# Exploring a nanobody interface with ANKUB1

A cysteine in a loop marks this site on the protein ANKUB1. Beside it, strands present two phenylalanines, an isoleucine and a tyrosine, along with a few charged side chains. The binder is a nanobody (VHH). Every structure and every change in binding described here comes from a computational model, and none has been measured.

Target sequence: MRIFIAFEESFEPFEVSADETVEAVKRMIKDYFYIPLSEDEQGRQYLELMYAGAALENSWSLADVGISFCSILKCFVKRKGDIEASMMRENH

Starting nanobody: QVQLVESGGGLVQAGGSLRLSCTASGYTFNIILMAWYRQAPGKERELVAAITANGATVYADSVKGRFTISRDNTKNTVSLQMDSLKPEDTAVYYCNAGRDDARYRRLLSFWGQGTQVTVSS

In silico complex, binder last:
């Protein structure tokens, strides 16, 4: 089925199956936009995929959340904190 | 072949409103996306708003809450209601239509000639 992905200033069509997982769609998005996801001392970057104002869980299928023909999904790069970030907050 | 004709541009004072309209003609079967883009002098063309065949919409952050996109499939018309206009909204506004071809990842893209919107302070 045809869906649309909004990422930064880009808005692009994707062909997906309703049975695909959110994780698989995130991989398609990462590959299509050539998104670098770093893992460093400040934490790990990951993609968040949002639909209808809610963040999607990686294990869900698109059908589980009601994503259908011509749905729009928003994608953001996020960062998980790590021990160093926690230590810095503690030291102020 | 799809022809797109924009209308509704012009000069307006800041805080004013304009309504842009775009009508598609020709082979309009399977147009699943209609959108408005804008280009200010010296800047790249940017997405303003889009509406899909199922009525889903997306807006640029700079226009969210001020602009409203709508579509009339019976007339093959997309409209952009622009309220609370700012000088920063000054640009040439382009209508865009995407026709689906299931064999390809990308849509077949068609562009209008553009309509000037000028917002004076």
């Amino acid at each position: 089925m045809r869906i649309f992905i909004a990422f930064e200033e880009s808005f692009e069509p994707f062909e997906v199956s309703a049975d695909e997982t959110v994780e698989a769609v995130k991989r398609m998005i990462k590959d299509y936009f050539y998104i670098p996801l770093s893992e460093d001392e400040q934490g790990r970057q990951y993609l968040e995929l949002m639909y209808a104002g809610a963040a999607l869980e990686n294990s869900w299928s698109l059908a589980d959340v009601g994503i259908s023909f011509c749905s729009i999904l928003k994608c953001f790069v996020k960062r998980k904190g790590d021990i160093e970030a926690s230590m810095m907050r503690e030291n102020h | 072949q799809v022809q797109l004709v924009e209308s509704g541009g012009g000069l307006v004072q800041a805080g004013g409103s304009l309504r842009l309209s775009c009508t598609a003609s020709g082979y309009t079967f399977n147009i699943i996306l209609m959108a408005w883009y804008r280009q200010a002098p010296g800047k790249e063309r940017e997405l303003v708003a889009a509406i899909t065949a199922n009525g889903a919409t997306v807006y640029a952050d700079s226009v969210k809450g001020r602009f409203t996109i709508s579509r009339d499939n019976t007339k093959n018309t997309v409209s952009l209601q622009m309220d609370s206009l700012k000088p920063e909204d000054t640009a040439v506004y382009y209508c865009n239509a995407g026709r689906d071809d299931a064999r390809y990842r990308r849509l077949l893209s068609f562009w209008g000639q553009g309509t000037q919107v000028t917002v004076s302070s």

Residues are numbered sequentially along each chain, not by an antibody scheme. Each candidate carries substitutions made on the baseline, the best design so far.

## T52→A/V58→I

In CDR2, T52 rests against target F4, C70 and I72 and hydrogen-bonds to the C70 backbone, while V58 covers target F11 and I72. With T52→A/V58→I, would the binder hold on more firmly?

No, it is predicted to hold about as firmly as before, and the baseline stays. A52 keeps target F4 and C70 but gives up I72 and the hydrogen bond. I58 meets the same partners as valine. The threonine hydroxyl may be dispensable, or the larger isoleucine may offset its loss.

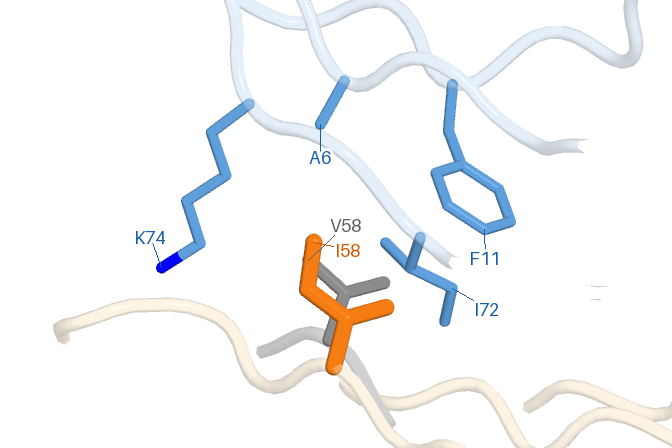
V58→I near target A6, F11, I72 and K74, with the old side chain gray, the new one orange and target residues blue. In every panel, a dashed line is a polar contact in that particular model; a bond that most other predictions lack is treated as absent in the text.

## I32→Y/D101→L

I32 in CDR1 nestles among target R2, F4, F69 and C70, whereas D101 in CDR3 only grazes R2. Would I32→Y/D101→L disrupt binding?

Yes, predicted binding is severely disrupted. The model finds no reliable placement for the nanobody. Tyrosine may be too large for the space isoleucine fills, though the lost aspartate could also matter.

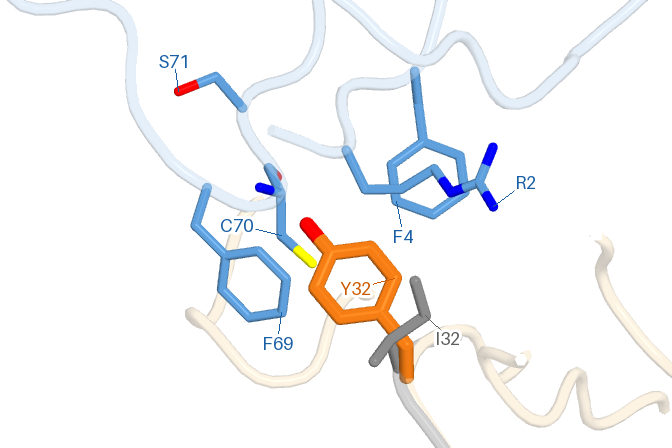
I32→Y, laid onto the baseline pose, among target R2, F4, F69 and C70.

## A56→E/R105→N

A56 in CDR2 touches target I72. R105 in CDR3 leans on target Y32 and hydrogen-bonds through its backbone to target R2. If A56→E/R105→N were made, would the binder lose grip?

No, its predicted grip tightens greatly, and this becomes the baseline. E56 lies along target Y51, S71 and I72, hydrogen-bonding to the first two and to the I72 backbone. Binder N54 gains a bond to the target C70 backbone, while N105 only brushes target R2 and E15. Glutamate's reach to polar partners is the likeliest explanation, although the two substitutions are not tested separately.

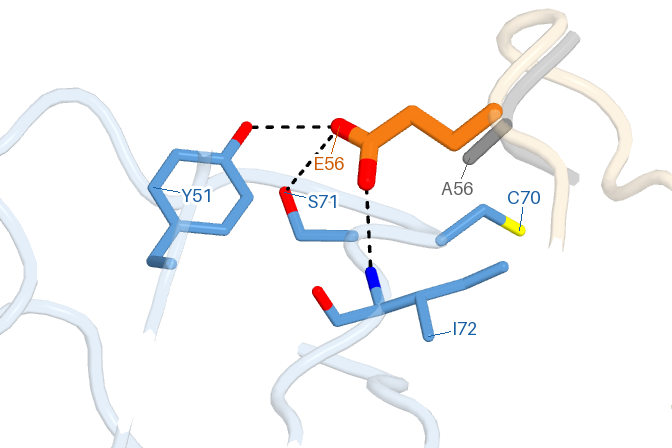
A56→E beside target Y51, C70, S71 and I72.

## G98→L/R103→P

Neither G98 nor R103, both in CDR3, keeps a lasting contact with the target. Does G98→L/R103→P improve binding, or is it a liability?

It is a predicted liability. L98 just reaches target F4, and binder L107 trades its contact with F4 for target R2. Removing glycine and adding proline both restrict the backbone, so the loop may settle into a less suitable shape.

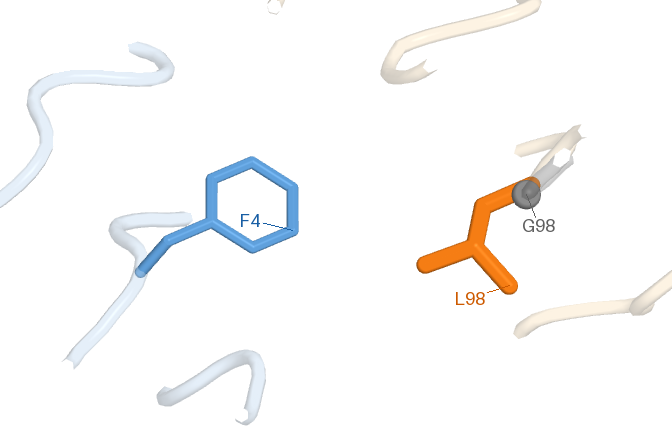
G98→L near target F4.

## A53→I/E56→D

A53 in CDR2 skims target F69 and C70, and E56 bonds to target Y51, S71 and I72. Would A53→I/E56→D give a firmer hold?

No, the modelled hold is less firm. I53 settles against target C70. D56 keeps its contacts with target I72 but loses Y51 and S71, and binder N54 loses its bond to the C70 backbone. Aspartate, one carbon shorter than glutamate, probably cannot span the same partners despite carrying the same charge.

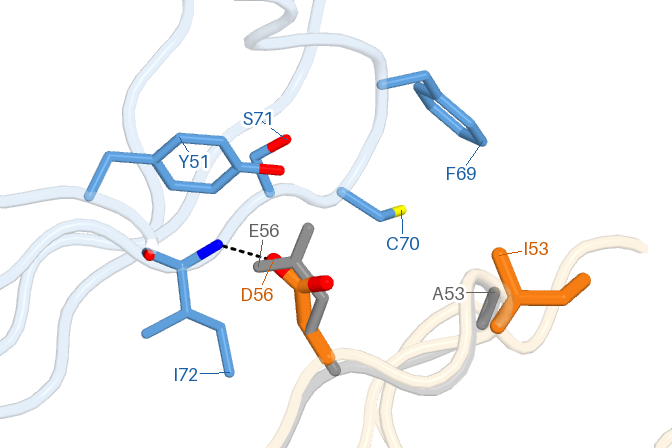
A53→I/E56→D beside target Y51, F69, C70, S71 and I72.

## A50→I/E56→Q

A50 in CDR2 sits against target F11, while E56 spans target Y51, S71 and I72. Would A50→I/E56→Q disturb binding?

Yes, computed binding falls sharply. Q56 still bonds to target Y51 and the I72 backbone but loses S71. I50 touches target F11, yet framework L47 loses that ring, and binder T52 no longer rests against target C70. Extra bulk at position 50 may push the surfaces apart, and a neutral amide may be a poor replacement for the carboxylate.

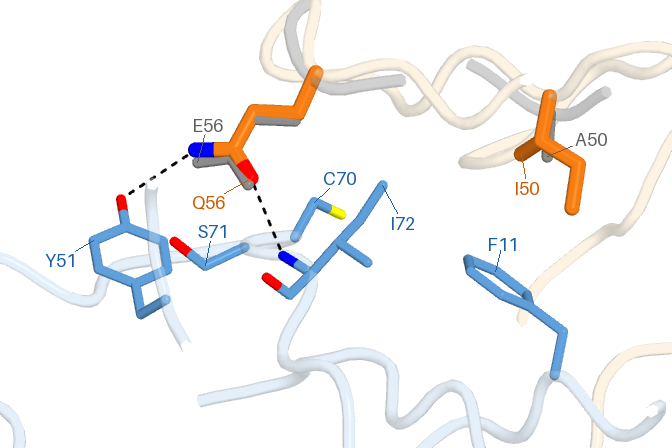
A50→I/E56→Q with target F11, Y51, S71 and I72.

## L33→F/T52→E/N54→K/D100→Y

L33 in CDR1 covers target F4 and F11, T52 and N54 bond to the backbone of the target's cysteine loop, and D100 in CDR3 forms a salt bridge with target R2. Would L33→F/T52→E/N54→K/D100→Y loosen the grip?

Yes, the predicted grip loosens greatly, and no dependable arrangement emerges. Long charged side chains may fit poorly where short polar ones meet the backbone, and tyrosine cannot keep the salt bridge. No single cause can be separated out.

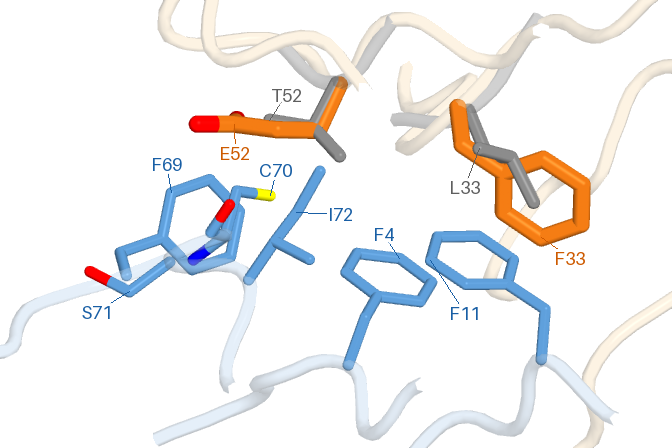
L33→F/T52→E, overlaid on the baseline pose, near target F4, F11, C70 and I72.

## I32→Y/A53→F/E56→F/Y104→E

I32 and A53 lie by target F69 and C70, E56 bonds to target Y51, S71 and I72, and Y104 in CDR3 grazes target R2. Is I32→Y/A53→F/E56→F/Y104→E an improvement or a liability?

It is a large predicted liability, leaving the complex uncertain. Three new rings may crowd the target loop, and phenylalanine cannot make glutamate's side-chain hydrogen bonds.

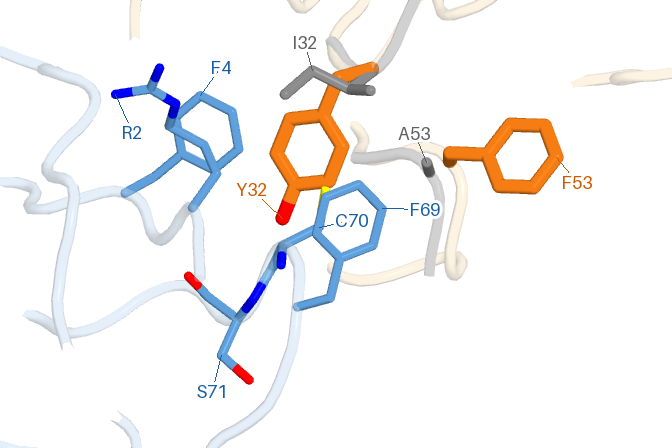
I32→Y/A53→F, placed on the baseline pose, near target R2, F4, F69 and C70.

## T52→K/E56→G

T52 lies against target F4, C70 and I72, close to where E56 meets target Y51 and S71. With T52→K/E56→G, would the nanobody hold more firmly?

No, it is expected to hold far less firmly, and the model cannot place it with confidence. Glycine removes the bonding side chain, while lysine probably forces length and charge into a tight, largely nonpolar spot.

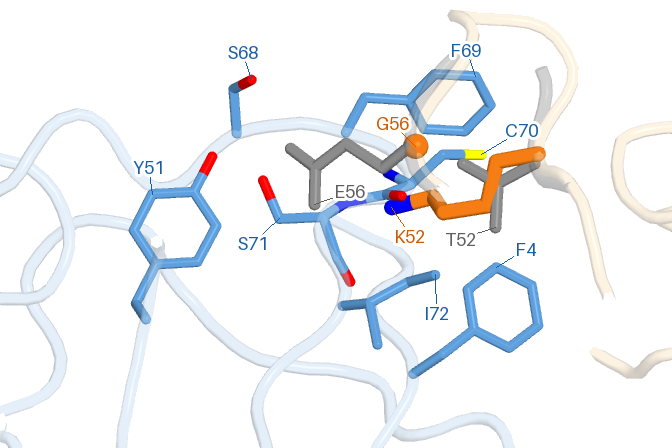
T52→K/E56→G, laid onto the baseline pose, with target F4, Y51, C70, S71 and I72.

## L33→I/T52→A/A53→I/V58→I

L33 covers target F4 and F11, T52 bonds to the target C70 backbone, A53 skims that loop, and V58 meets target F11 and I72. Would L33→I/T52→A/A53→I/V58→I disrupt binding?

No, it enhances predicted binding, and all four substitutions enter the baseline. I33 keeps both rings, I53 rests on target C70, and I58 also reaches target K74. A52 makes only faint contact, and binder L107 leaves target F4. Better nonpolar fit is a plausible reason. Since T52→A/V58→I is about neutral in the starting design, positions 33 and 53 may supply the gain, but neither is isolated.

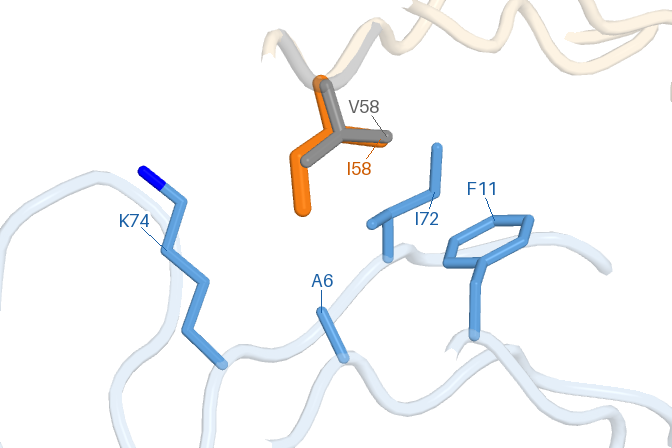
V58→I beside target A6, F11, I72 and K74.

## I32→E/A50→I/E56→G/R106→Y

I32 touches target R2, F4, F69 and C70, A50 meets target F11, E56 bonds to target Y51 and I72, and R106 in CDR3 now only brushes R2. If I32→E/A50→I/E56→G/R106→Y were made, would it lose grip?

Yes, its modelled grip is far looser, with no trustworthy bound structure. A charge among the target's rings, crowding at position 50 and the lost hydrogen bonds could each contribute.

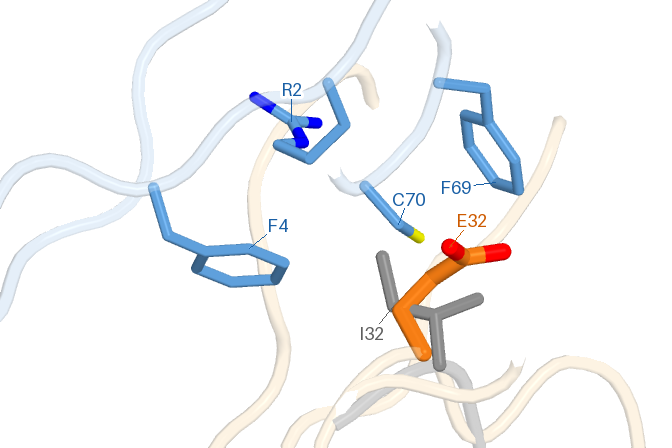
I32→E, overlaid on the baseline pose, among target R2, F4, F69 and C70.

## I33→L/E56→G

I33 lies across target F4 and F11, and E56 runs along target Y51, S71 and I72. Does I33→L/E56→G help binding or hinder it?

It greatly hinders predicted binding. L33 contacts the same two rings, but G56 scarcely reaches target I72 and makes none of the hydrogen bonds. The missing glutamate is the more visible explanation, although the return to leucine may also have a cost.

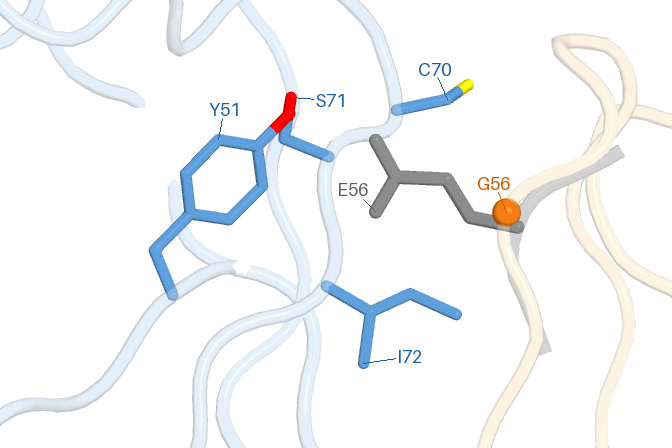
E56→G beside target Y51, C70, S71 and I72.

## A52→L/E56→H/D100→S/L107→Y

A52 grazes target C70 and I72, E56 bonds to target Y51, D100 pairs with target R2, and L107 in CDR3 rests on target P13. Would A52→L/E56→H/D100→S/L107→Y hold the target more firmly?

No, the computed hold is far weaker, and no clear binding position appears. Two carboxylates with target partners disappear together, and the larger leucine and tyrosine may add crowding.

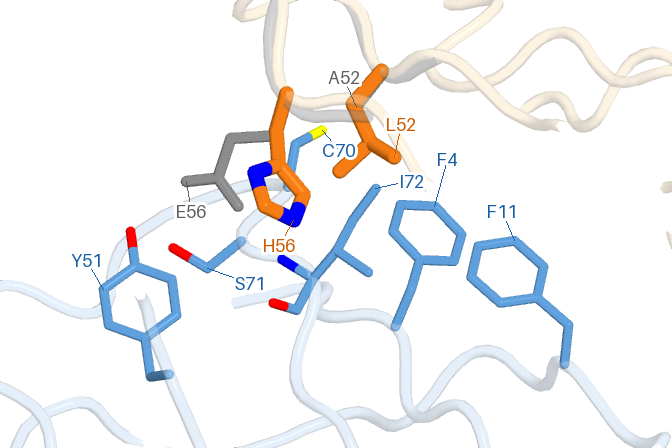
A52→L/E56→H, placed on the baseline pose, near target F4, Y51, C70 and I72.

## A52→W/D100→W/R106→E/L107→Q

A52 sits close to target C70 and I72. D100 pairs with target R2, R106 brushes it, and L107 covers target P13. Would A52→W/D100→W/R106→E/L107→Q upset binding?

Yes, predicted binding suffers badly, and the placement is unreliable even with E56 present. Tryptophan probably overfills position 52, while CDR3 gives up both its salt-bridging aspartate and a nonpolar side chain.

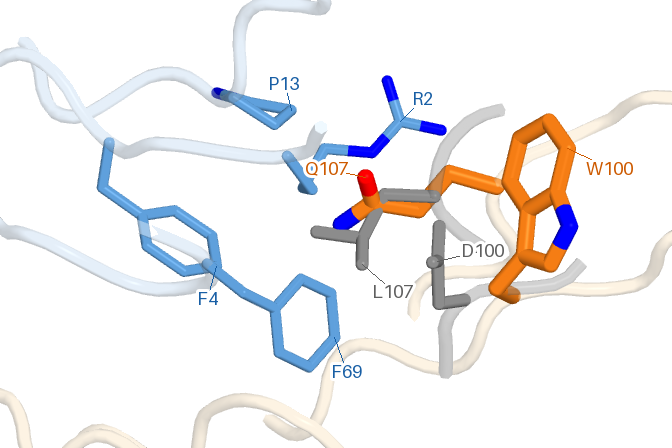
D100→W/L107→Q, laid onto the baseline pose, near target R2, F4, P13 and F69.

## I33→L/A50→V

I33 and A50 both touch target F11, and I33 also meets target F4. If I33→L/A50→V were made, would the grip slacken?

Yes, the predicted grip slackens greatly. L33 and V50 keep the same partners, so the contacts do not explain the drop. Even valine may be too bulky at position 50, which would fit the isoleucine candidates, but leucine at position 33 could share the responsibility.

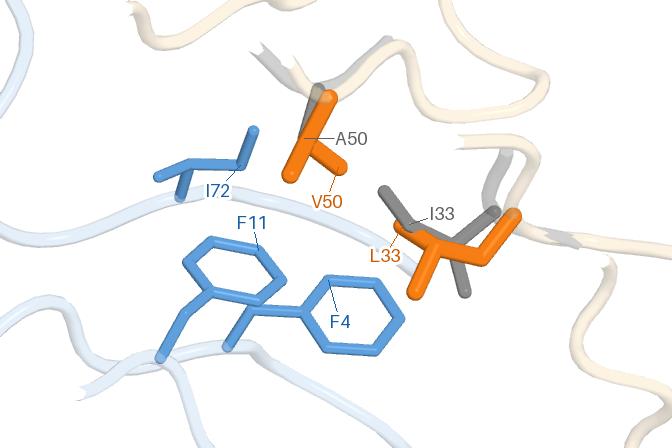
I33→L/A50→V with target F4, F11 and I72.

## I33→S/A50→E/I53→Y/R106→Q

I33 and A50 share target F11, I53 leans on target C70, and R106 lightly touches target R2. Does I33→S/A50→E/I53→Y/R106→Q improve binding, or is it a liability?

It is a serious computed liability, and no convincing complex forms. Serine and glutamate probably make poor neighbors for the target's phenylalanines, because burying polar groups without bonding partners is costly.

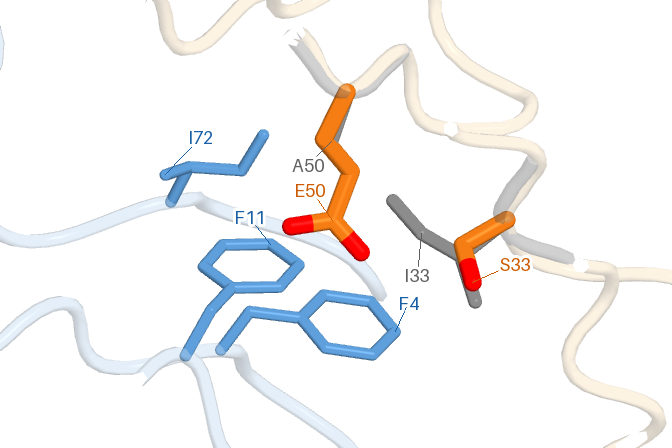
I33→S/A50→E, overlaid on the baseline pose, near target F4, F11 and I72.

## I33→Q/A50→L/D100→Y/L107→F

I33 and A50 face the target's aromatic patch, D100 pairs with target R2, and L107 meets target P13. With I33→Q/A50→L/D100→Y/L107→F, would the hold be firmer?

No, it is predicted to be far less firm, and the nanobody's position is uncertain. Added polarity and bulk beside target F11 may compound the loss of the salt bridge.

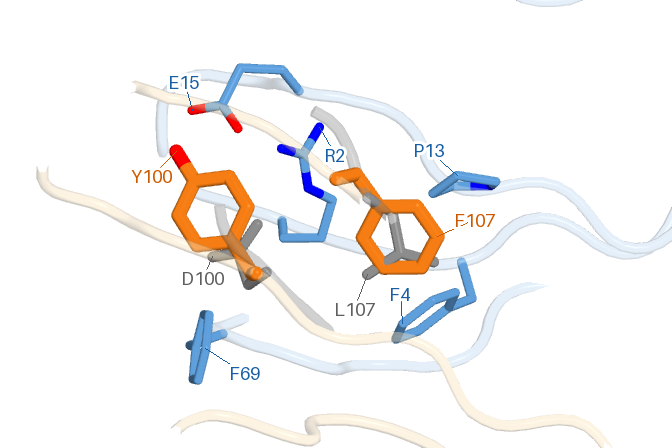
D100→Y/L107→F, placed on the baseline pose, near target R2, F4, P13 and E15.

## E56→R/D100→Y

E56 bonds to target Y51 and the I72 backbone, and D100 balances the charge of target R2. Would E56→R/D100→Y disrupt binding?

Yes, modelled binding is heavily disrupted, with no reliable structure to inspect. Arginine donates hydrogen bonds where glutamate accepts them, and tyrosine offers R2 no negative charge, so both pairings probably fail.

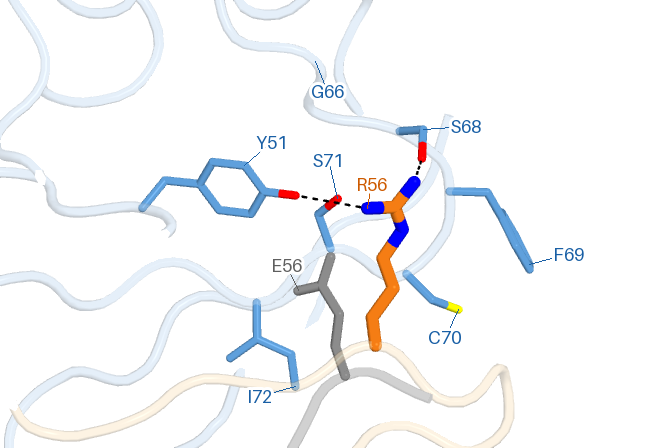
E56→R, laid onto the baseline pose, near target Y51, C70, S71 and I72.

## The resulting design

The best design overall is L33→I/T52→A/A53→I/A56→E/V58→I/R105→N. It is predicted to bind far better than the starting nanobody, and its interface is modelled with confidence.

Final sequence: QVQLVESGGGLVQAGGSLRLSCTASGYTFNIIIMAWYRQAPGKERELVAAIAINGETIYADSVKGRFTISRDNTKNTVSLQMDSLKPEDTAVYYCNAGRDDARYNRLLSFWGQGTQVTVSS

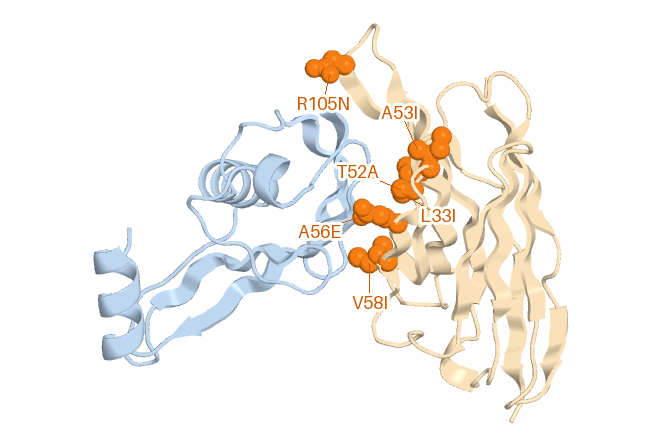
The final complex, with the target pale blue, the binder pale orange and side chains that differ from the start as orange spheres.

## What does this target want from a binder?

The predictions favor aliphatic side chains over the target's nonpolar patch of F4, F11, F69, C70 and I72. Isoleucines at binder positions 32, 33, 53 and 58 cover it, helped by framework L47. Small residues suit the positions between them: alanine at 50, and alanine or threonine at 52.

Around that core, they favor glutamate at binder position 56, long enough to bond to both target Y51 and the I72 backbone. Binder N54 bonds to the backbone of target F69 and C70, D100 pairs with target R2, and N105 and L107 rest on target E15 and P13, respectively.

Candidates fare worse when they replace E56 or D100, enlarge position 50, put large or charged residues at 32 or 52, make position 33 polar, or restrict the CDR3 backbone. These substitutions always come with others, so each warning is an inference. Overall, the model prefers a snug nonpolar center bordered by well-placed acidic side chains.